User: The target is KdsC, a bacterial 3-deoxy-D-manno-octulosonate 8-phosphate phosphatase, and I have a 73-residue minibinder for it.

Target sequence: MRVERLPSPVRALICDFDGVLTDNRVIVREDGLESVVCDRSDGLGLQMVRDAGVAVGVLSKERNPVVAARCKKLGIECVQGIDDKLPKLRSWAERLGFGLDSVVYVGNDVNDVACIEASGCGVAVADAYEPALAAADFVLERRGGFGAVRELCDLILARRAQG

Starting binder: MKFRIAVIRFENGDLVVVVRDENGRELFLIQKFGGDYEPNREVKEVEIYDVDVESEEEIDRVVNELIREALAQ

Modelled complex:
Amino acid sequence: MRVERLPSPVRALICDFDGVLTDNRVIVREDGLESVVCDRSDGLGLQMVRDAGVAVGVLSKERNPVVAARCKKLGIECVQGIDDKLPKLRSWAERLGFGLDSVVYVGNDVNDVACIEASGCGVAVADAYEPALAAADFVLERRGGFGAVRELCDLILARRAQG
Amino acid sequence: MKFRIAVIRFENGDLVVVVRDENGRELFLIQKFGGDYEPNREVKEVEIYDVDVESEEEIDRVVNELIREALAQ
Repeated sequence: MRVERLPSPVRALICDFDGVLTDNRVIVREDGLESVVCDRSDGLGLQMVRDAGVAVGVLSKERNPVVAARCKKLGIECVQGIDDKLPKLRSWAERLGFGLDSVVYVGNDVNDVACIEASGCGVAVADAYEPALAAADFVLERRGGFGAVRELCDLILARRAQG
Repeated sequence: MKFRIAVIRFENGDLVVVVRDENGRELFLIQKFGGDYEPNREVKEVEIYDVDVESEEEIDRVVNELIREALAQ
């Protein structure tokens, strides 16, 4: 079962942003400003796992202010503007006081592969690209920006109920 | 390797850490939000650290210590 692939315990859930909390599309304006679409159910899921004592955050290559705006609305930590995600994921876990074996990471593309492989459980959204699909411990049924993160949050809560 | 680290504390409890290289180019940032949403947050305190480190791992360690210190206040 997918729940059995999750760490015991799950201490952190770290998400990529684009293609995971969004559908990987962007509305680009003539003035260069950008907008993205996020799923409300993902936000509720992140709140529920955070309330259960799981550290929650976003690790993004993107410098776009929409990342910080979404994270600010949700009250979750973000690390952004980074080229290489794995060193920052390791540093984040160290700061929180645990190893990557207690981390669940969810991604969708080549820049997530190192984090997917190094985490206690690496997860890909349903519409992830082949490198992330191949690296993941399991693949979610829902797509990025269409409740994939909520699905994962529900699995994490189910893991906690097992004890 | 030379970096400038800005640690910015906001009145609403938000914390932002910005890391820049010796040319002033922003390399990455960490934002930790204090809970309540506040679109126009006021700066409480800014501390600037100029560091010379031997590796990228060392910069991450410095940033972690600065975050811990800022959150302990």

Where does the binder sit?

Reply: All structures and outcomes here are computed predictions, not measurements. The binder's third strand pairs with the target strand running from Glu77 to Gln80. Binder loops reach target Arg63 and the helix around Lys72, while the binder's helix meets the target helix carrying Lys88, Ser91 and Arg95.

User: Is the binder mutation Gln31 to Ser enhancing, neutral or detrimental for affinity?

Reply: Enhancing, in the prediction, so this variant becomes the working design. Gln31, on the third strand, rests against target Cys78 and hydrogen-bonds to Gln80. Serine keeps only the backbone pairing with Cys78, and binder Glu26 loses its salt bridge to target Arg63. Lost contacts don't explain a gain, but a small side chain may let the strands settle together more easily.

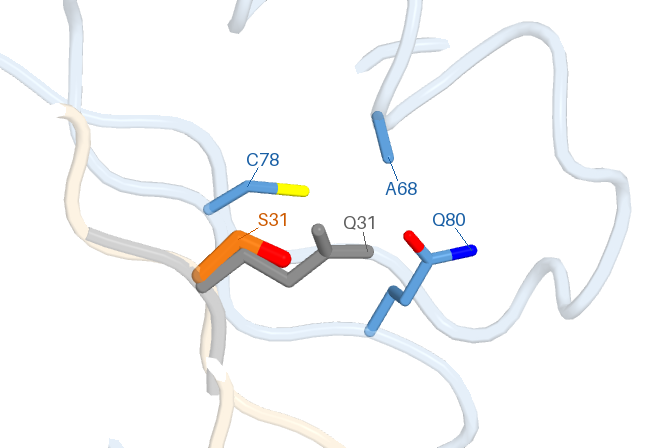
Gln31 to Ser, with the old side chain gray, the new one orange, and target Ala68, Cys78 and Gln80 blue. Only one of the repeated predictions is pictured each time, with dashes for its possible hydrogen bonds; the text goes by what most predictions agree on, which may be fewer bonds.

User: Tighter or looser binding after Lys32 to Asn?

Reply: Neither, really, as modelled, so Lys32 stays. This strand lysine forms a salt bridge with target Glu77, which asparagine hardly reaches. Binder Phe33 gains contact with target Ala68, so either that compensates or the bridge contributes little.

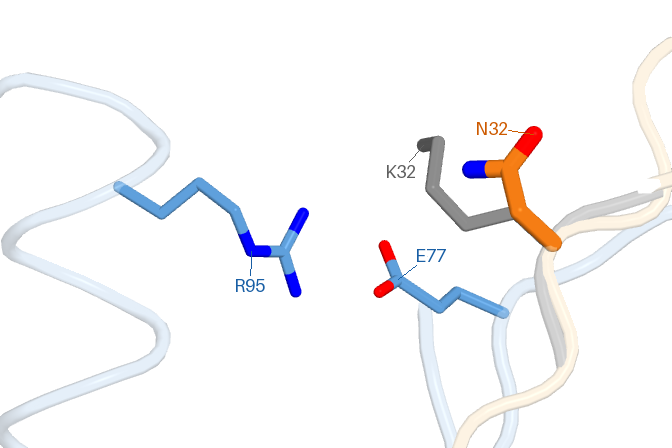
Lys32 to Asn, with target Glu77 and Arg95.

User: Leu29 to Thr: good idea or bad idea for binding?

Reply: Neither. Predicted binding holds steady, and the working design is unchanged. Threonine gives up leucine's packing against target Gln80 but keeps the backbone hydrogen bond to it, which may be what matters at this strand position.

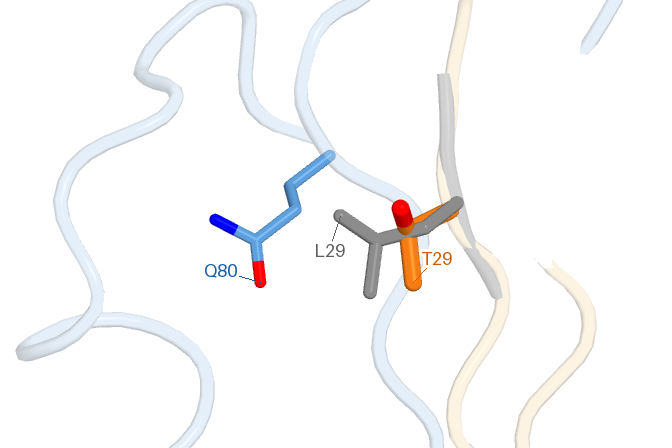
Leu29 to Thr, beside target Gln80.

User: Does Asn64 to Arg undermine what the working design already does well?

Reply: Yes, predicted binding falls sharply, so Asn64 stays. From the binder's helix, asparagine hydrogen-bonds to target Arg95 and to both the backbone and side chain of Ser91. Arginine gains a salt bridge with target Glu94 but keeps only one of those bonds, to Ser91. A short, neutral amide seems to fit better than a long cation lying against Arg95.

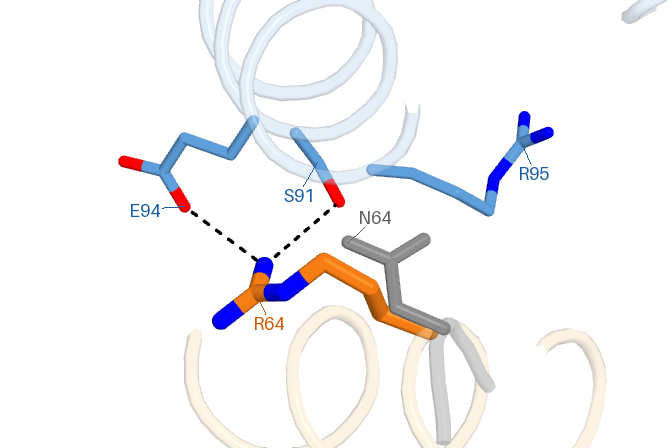
Asn64 to Arg, with target Ser91, Glu94 and Arg95.

User: How would you classify the effect of Ile30 to Met?

Reply: Strongly detrimental to predicted affinity, and it isn't kept. Both side chains lie against target Glu77 and Val79, though binder Asn64 loses its hydrogen bond to target Arg95. The contacts explain little of so large a drop. Isoleucine's branched shape favors strands and may hold this one in place.

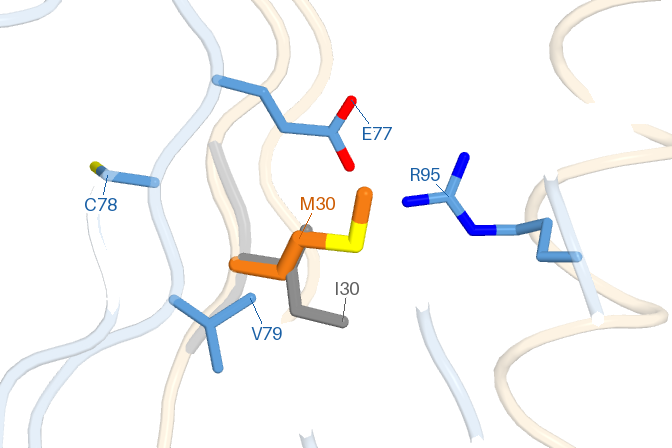
Ile30 to Met, with target Glu77, Cys78, Val79 and Arg95.

User: Tighter or looser with Arg20 to Tyr, Leu29 to Thr, Gly35 to Glu and Ile59 to Leu together?

Reply: Tighter, by prediction, and all four join the working design. Binder positions 20, on the second strand, and 59, in the helix, have no steady target contact before or after. Thr29 keeps its backbone bond to target Gln80, and loop residue Glu35 now reaches target Arg50, though near the like-charged Asp51. Target Glu94 gains a hydrogen bond from binder Asn64 and a salt bridge from binder Arg68, while binder Ile30 leaves target Glu77. No single mutation can take the credit.

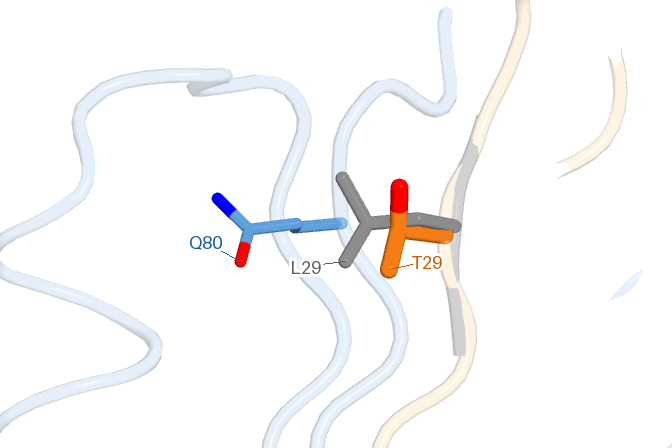
Leu29 to Thr, with target Gln80.

User: Good idea or bad: Leu27 to Asp, Phe33 to Asp, Asp60 to Trp and Ile67 to Glu?

Reply: Bad idea by the predictions; the variant fares far worse and is dropped. In the working design, these positions meet target Arg63, the Cys71 patch, Lys88 and Arg95, respectively. The variant has no reliable placement, so its contacts are unknown. Turning three hydrophobic residues into acids while removing a salt bridge may be too much at once.

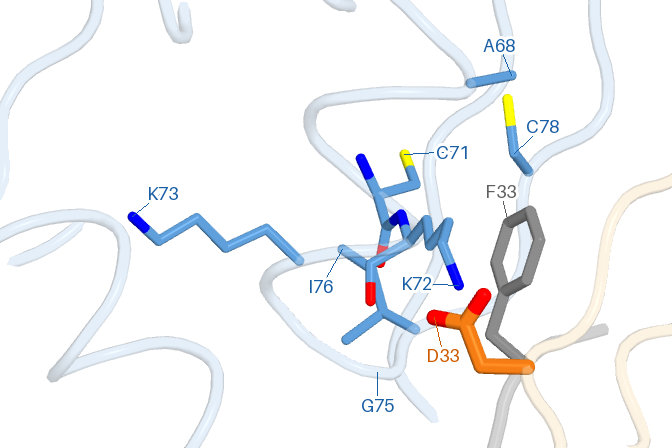
Phe33 to Asp, with target residues including Cys71, Lys72 and Gly75.

User: Do Phe33 to Glu, Tyr37 to Glu, Asn64 to Tyr and Ile67 to Gln undermine the working design?

Reply: Yes, severely in the model, and none is kept. In the binder's loop, Glu33 loses phenylalanine's contact with target Cys71, and Glu37 loses tyrosine's with Lys72 and Lys73. In its helix, Tyr64 lies against target Ser91, Trp92 and Arg95 without asparagine's hydrogen bonds, and Gln67 trades Arg95 for a bond to target Glu77. Binder Lys32 loses its salt bridge, while Asp14 gains one with target Lys72. The losses apparently outweigh the gains.

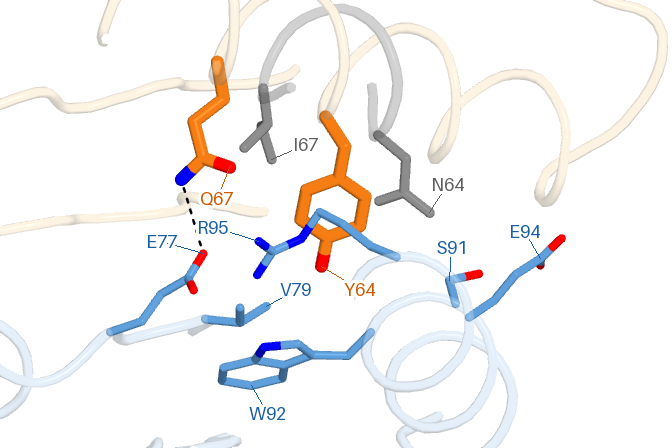
Asn64 to Tyr and Ile67 to Gln, with target residues including Glu77, Ser91, Trp92 and Arg95.

User: Is Ser31 to Tyr enhancing, neutral or detrimental?

Reply: Detrimental to computed affinity, so serine stays. Tyrosine keeps the backbone pairing and adds packing against target Ala68, Cys78 and Gln80, and binder Phe33 also reaches Ala68. Like glutamine, it touches more and fares worse than serine, suggesting that bulk is unwelcome here.

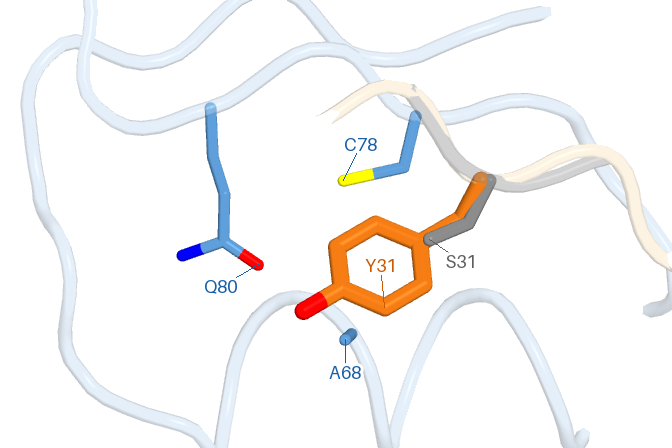
Ser31 to Tyr, with target Ala68, Cys78 and Gln80.

User: Tighter or looser after Asp14 to Pro, Ile30 to Leu, Phe33 to Leu and Glu38 to Ser?

Reply: Much looser is the prediction, so the working design stands. There, binder Ile30 meets target Val79, while binder Phe33, the Glu38 backbone and, marginally, Asp14 meet target Lys72. The variant cannot be placed with confidence. Proline may disturb the second strand, or leucine may fit poorly at position 30, but the causes can't be separated.

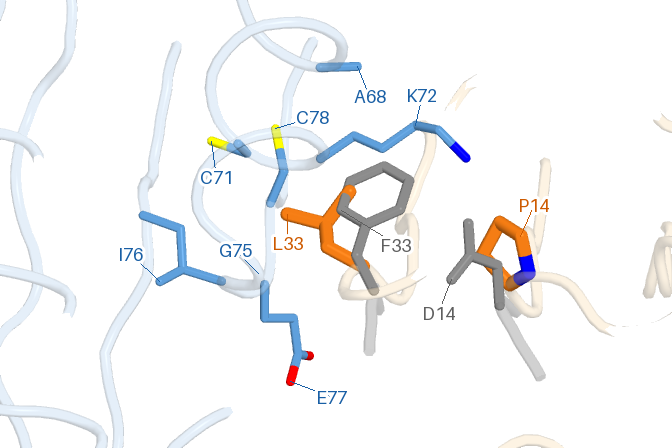
Phe33 to Leu and Asp14 to Pro, with target residues including Cys71, Lys72 and Gly75.

User: Is Pro39 to Leu a good or bad idea?

Reply: Neither, really. Expected binding holds steady, and proline stays. This loop position loses its backbone hydrogen bond to target Lys72, and binder Phe33 and Glu35 leave target Gly75 and Arg50. In possible compensation, binder Asp14 forms a salt bridge with Lys72, Phe33 reaches target Ala68, and Glu35 escapes target Asp51.

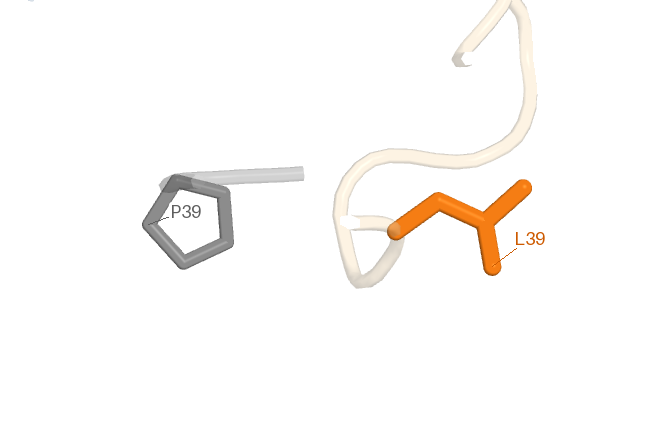
Pro39 to Leu, with the old binder laid onto the new pose and no target residue near enough to draw.

User: Does Glu26 to Tyr undermine the working design?

Reply: No, it is predicted to build on it, and Tyr26 is carried forward. Glutamate holds target Arg63 through a backbone hydrogen bond. From the same loop position, tyrosine lies against Arg63 and hydrogen-bonds to the backbone of target Gln80. Aromatic rings pair well with arginine's flat charged group, which may outweigh the bonds lost from binder Leu27 to Arg63 and binder Asn64 to target Glu94. Binder Arg25 also no longer sits near Arg63's like charge.

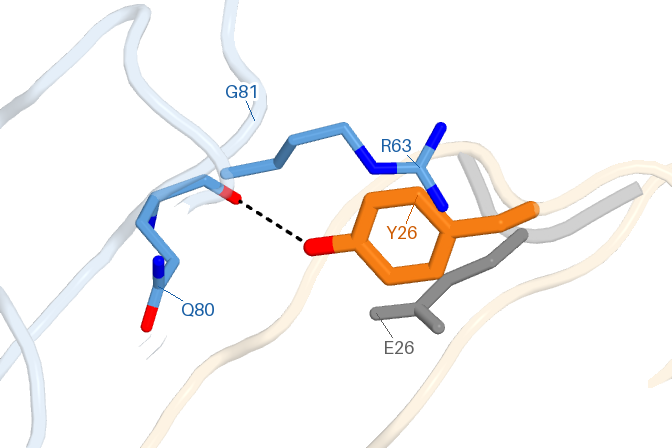
Glu26 to Tyr, with target Arg63, Gln80 and Gly81.

User: Classify the combination of Phe33 to Pro, Glu38 to Asp, Arg61 to Lys and Arg68 to Asp.

Reply: Neutral, as computed, and it isn't adopted. Pro33 keeps contact with target Gly75 and exchanges Cys71 and Lys72 for Ile76, so an aromatic ring seems dispensable here. Asp38 preserves the backbone bond to target Lys72. Binder helix positions 61 and 68 have little or no target contact either way.

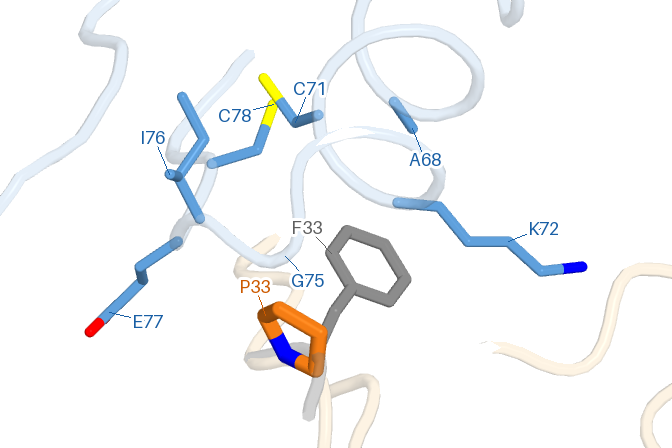
Phe33 to Pro, with target residues including Cys71, Lys72, Gly75 and Ile76.

User: Tighter or looser with Phe28 to Asn, Phe33 to Asp, Arg41 to Asp and Asp60 to Asn?

Reply: Far looser, in the prediction, and none is kept. No dependable pose emerges. In the working design, strand residue Phe28 covers target Gly81, Ile82 and Lys88, and binder Asp60 pairs with that lysine. Weakening both, along with Phe33's packing, plausibly costs more than is gained by removing binder Arg41's positive charge from beside target Lys72.

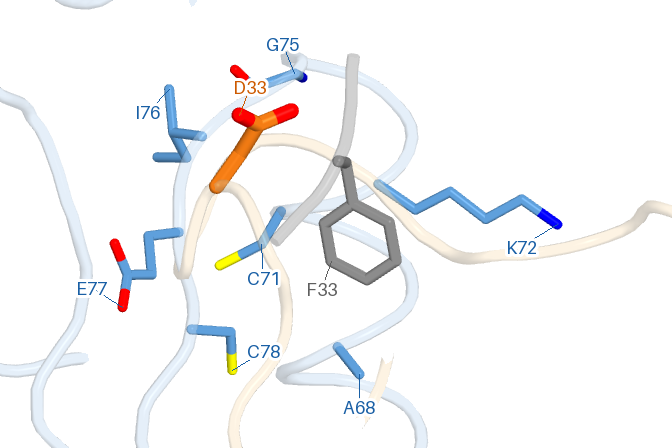
Phe33 to Asp, laid onto the earlier design's pose, with target residues including Cys71, Lys72 and Gly75.

User: Tyr26 to Gly: good idea or bad?

Reply: Bad idea; predicted binding drops, and tyrosine stays. Binder positions 26 and 27 regain backbone hydrogen bonds to target Arg63, but the ring's packing and the bond to target Gln80 disappear. This suggests that the tyrosine side chain itself is useful.

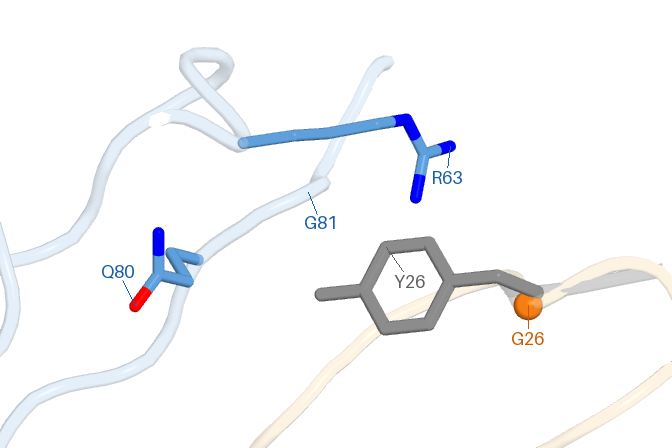
Tyr26 to Gly, with target Arg63, Gln80 and Gly81.

User: Do Tyr26 to Val, Lys32 to Gly, Glu35 to Gln and Asp60 to Lys undermine the working design?

Reply: Yes, heavily, as modelled, so they are set aside. The pose is too uncertain to give new contacts. The variant removes the ring on target Arg63 and the salt bridge to Glu77, and neutralizes the acid beside Arg50. It also puts a positive charge where binder Asp60 pairs with target Lys88. Any of these could contribute.

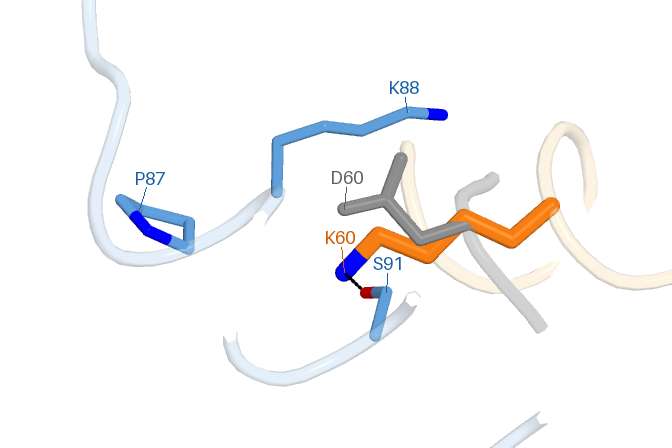
Asp60 to Lys, with target Pro87, Lys88 and Ser91.

User: Is Glu35 to Gly enhancing, neutral or detrimental?

Reply: Neutral for predicted affinity, and Glu35 remains. Glycine loses both the contact with target Arg50 and the like-charge approach to Asp51, which may cancel out. Glu35 alone therefore seems unlikely to explain the gain in the variant that introduces it.

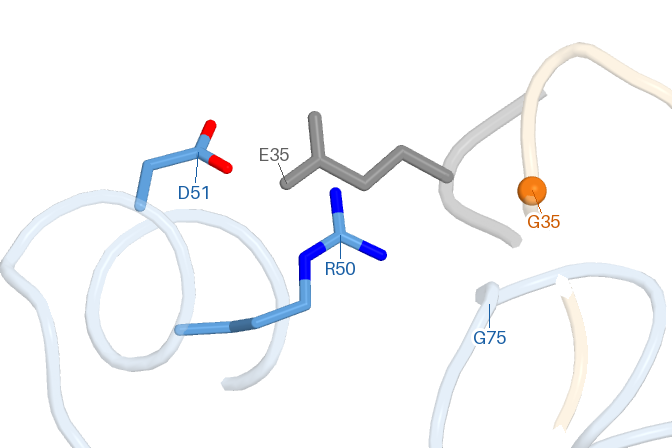
Glu35 to Gly, with target Arg50, Asp51 and Gly75.

User: Tighter or looser after Tyr26 to Glu, Leu27 to Gln, Ser31 to Asn and Lys32 to Arg?

Reply: Much looser, by prediction, so the working design stands. Glu26 and Gln27 make backbone bonds to target Arg63 in place of the ring's packing. Asn31 adds bulk against target Cys78, and Arg32 touches Glu77 without the salt bridge. Binder Phe28 and Arg41 also lose packing against target Gly81 and Lys72. The drop fits the earlier preferences at positions 26 and 31, though neither is isolated here.

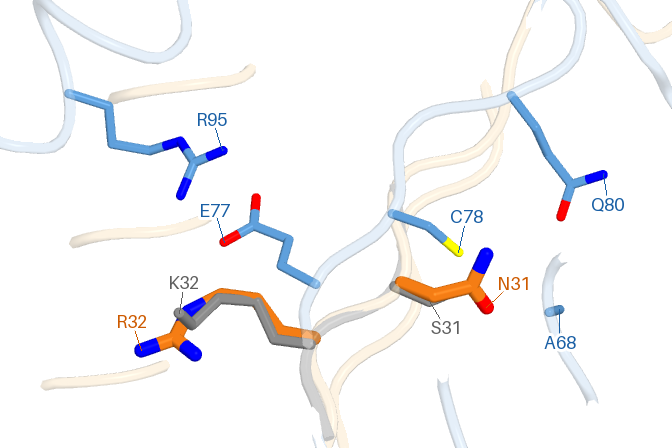
Ser31 to Asn and Lys32 to Arg, with target residues including Glu77, Cys78 and Arg95.

User: Good idea or bad: Leu27 to Gly, Phe33 to Ala, Pro39 to Leu and Asp60 to Gln?

Reply: Bad idea; expected binding falls steeply, and none is adopted. The model finds no trustworthy placement. Leu27 only grazes target Gly81, and Pro39 to Leu alone is predicted to be neutral. Likelier causes are reduced packing near target Cys71, loss of the salt bridge to Lys88, or glycine loosening the binder's strand.

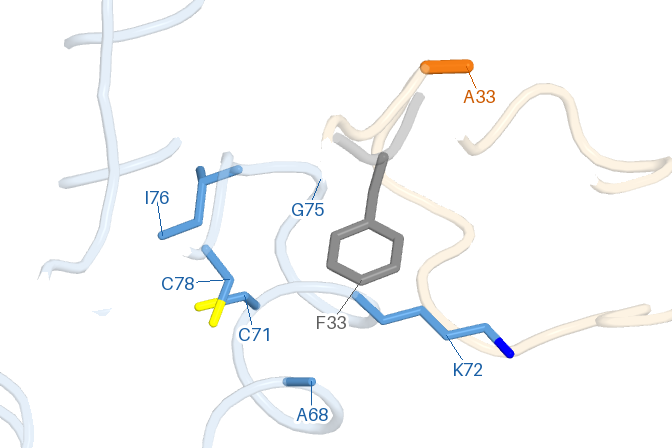
Phe33 to Ala, laid onto the earlier design's pose, with target residues including Cys71, Lys72 and Gly75.

User: Which design is best overall?

Reply: The one carrying Arg20 to Tyr, Glu26 to Tyr, Leu29 to Thr, Gln31 to Ser, Gly35 to Glu and Ile59 to Leu. It is predicted to bind far better than the start, with a confidently modelled interface.

Its sequence: MKFRIAVIRFENGDLVVVVYDENGRYLFTISKFGEDYEPNREVKEVEIYDVDVESEEELDRVVNELIREALAQ

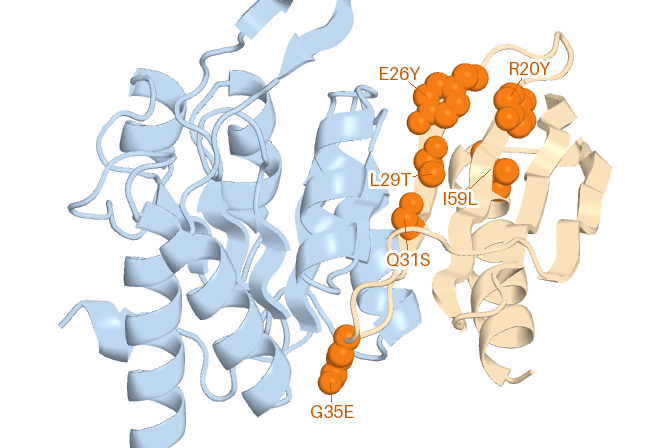
The whole final complex, with the target pale blue, the binder pale orange, and side chains that differ from the start as orange spheres.

User: So what does this target want from a binder?

Reply: The predictions favor a strand whose backbone pairs with target Gln80 and Cys78 through binder positions 29 and 31. Leucine or threonine serves at 29, with isoleucine preferred at 30 and a small serine at 31. Around that strand, they favor Tyr26 against target Arg63 and Asn64 hydrogen-bonding to target Ser91 and Arg95.

Binder Phe28 and Asp60 at target Lys88, and a nonpolar residue at 33 near target Gly75, also look worth keeping, although that evidence comes only from combined mutations. Binder positions 32, 35 and 39 each tolerate the single mutation tried. The predictions argue against bulk at 31, methionine at 30, long or large residues at 64 and losing the ring at 26, and more tentatively against an acid at 33 or removing the acid at 60.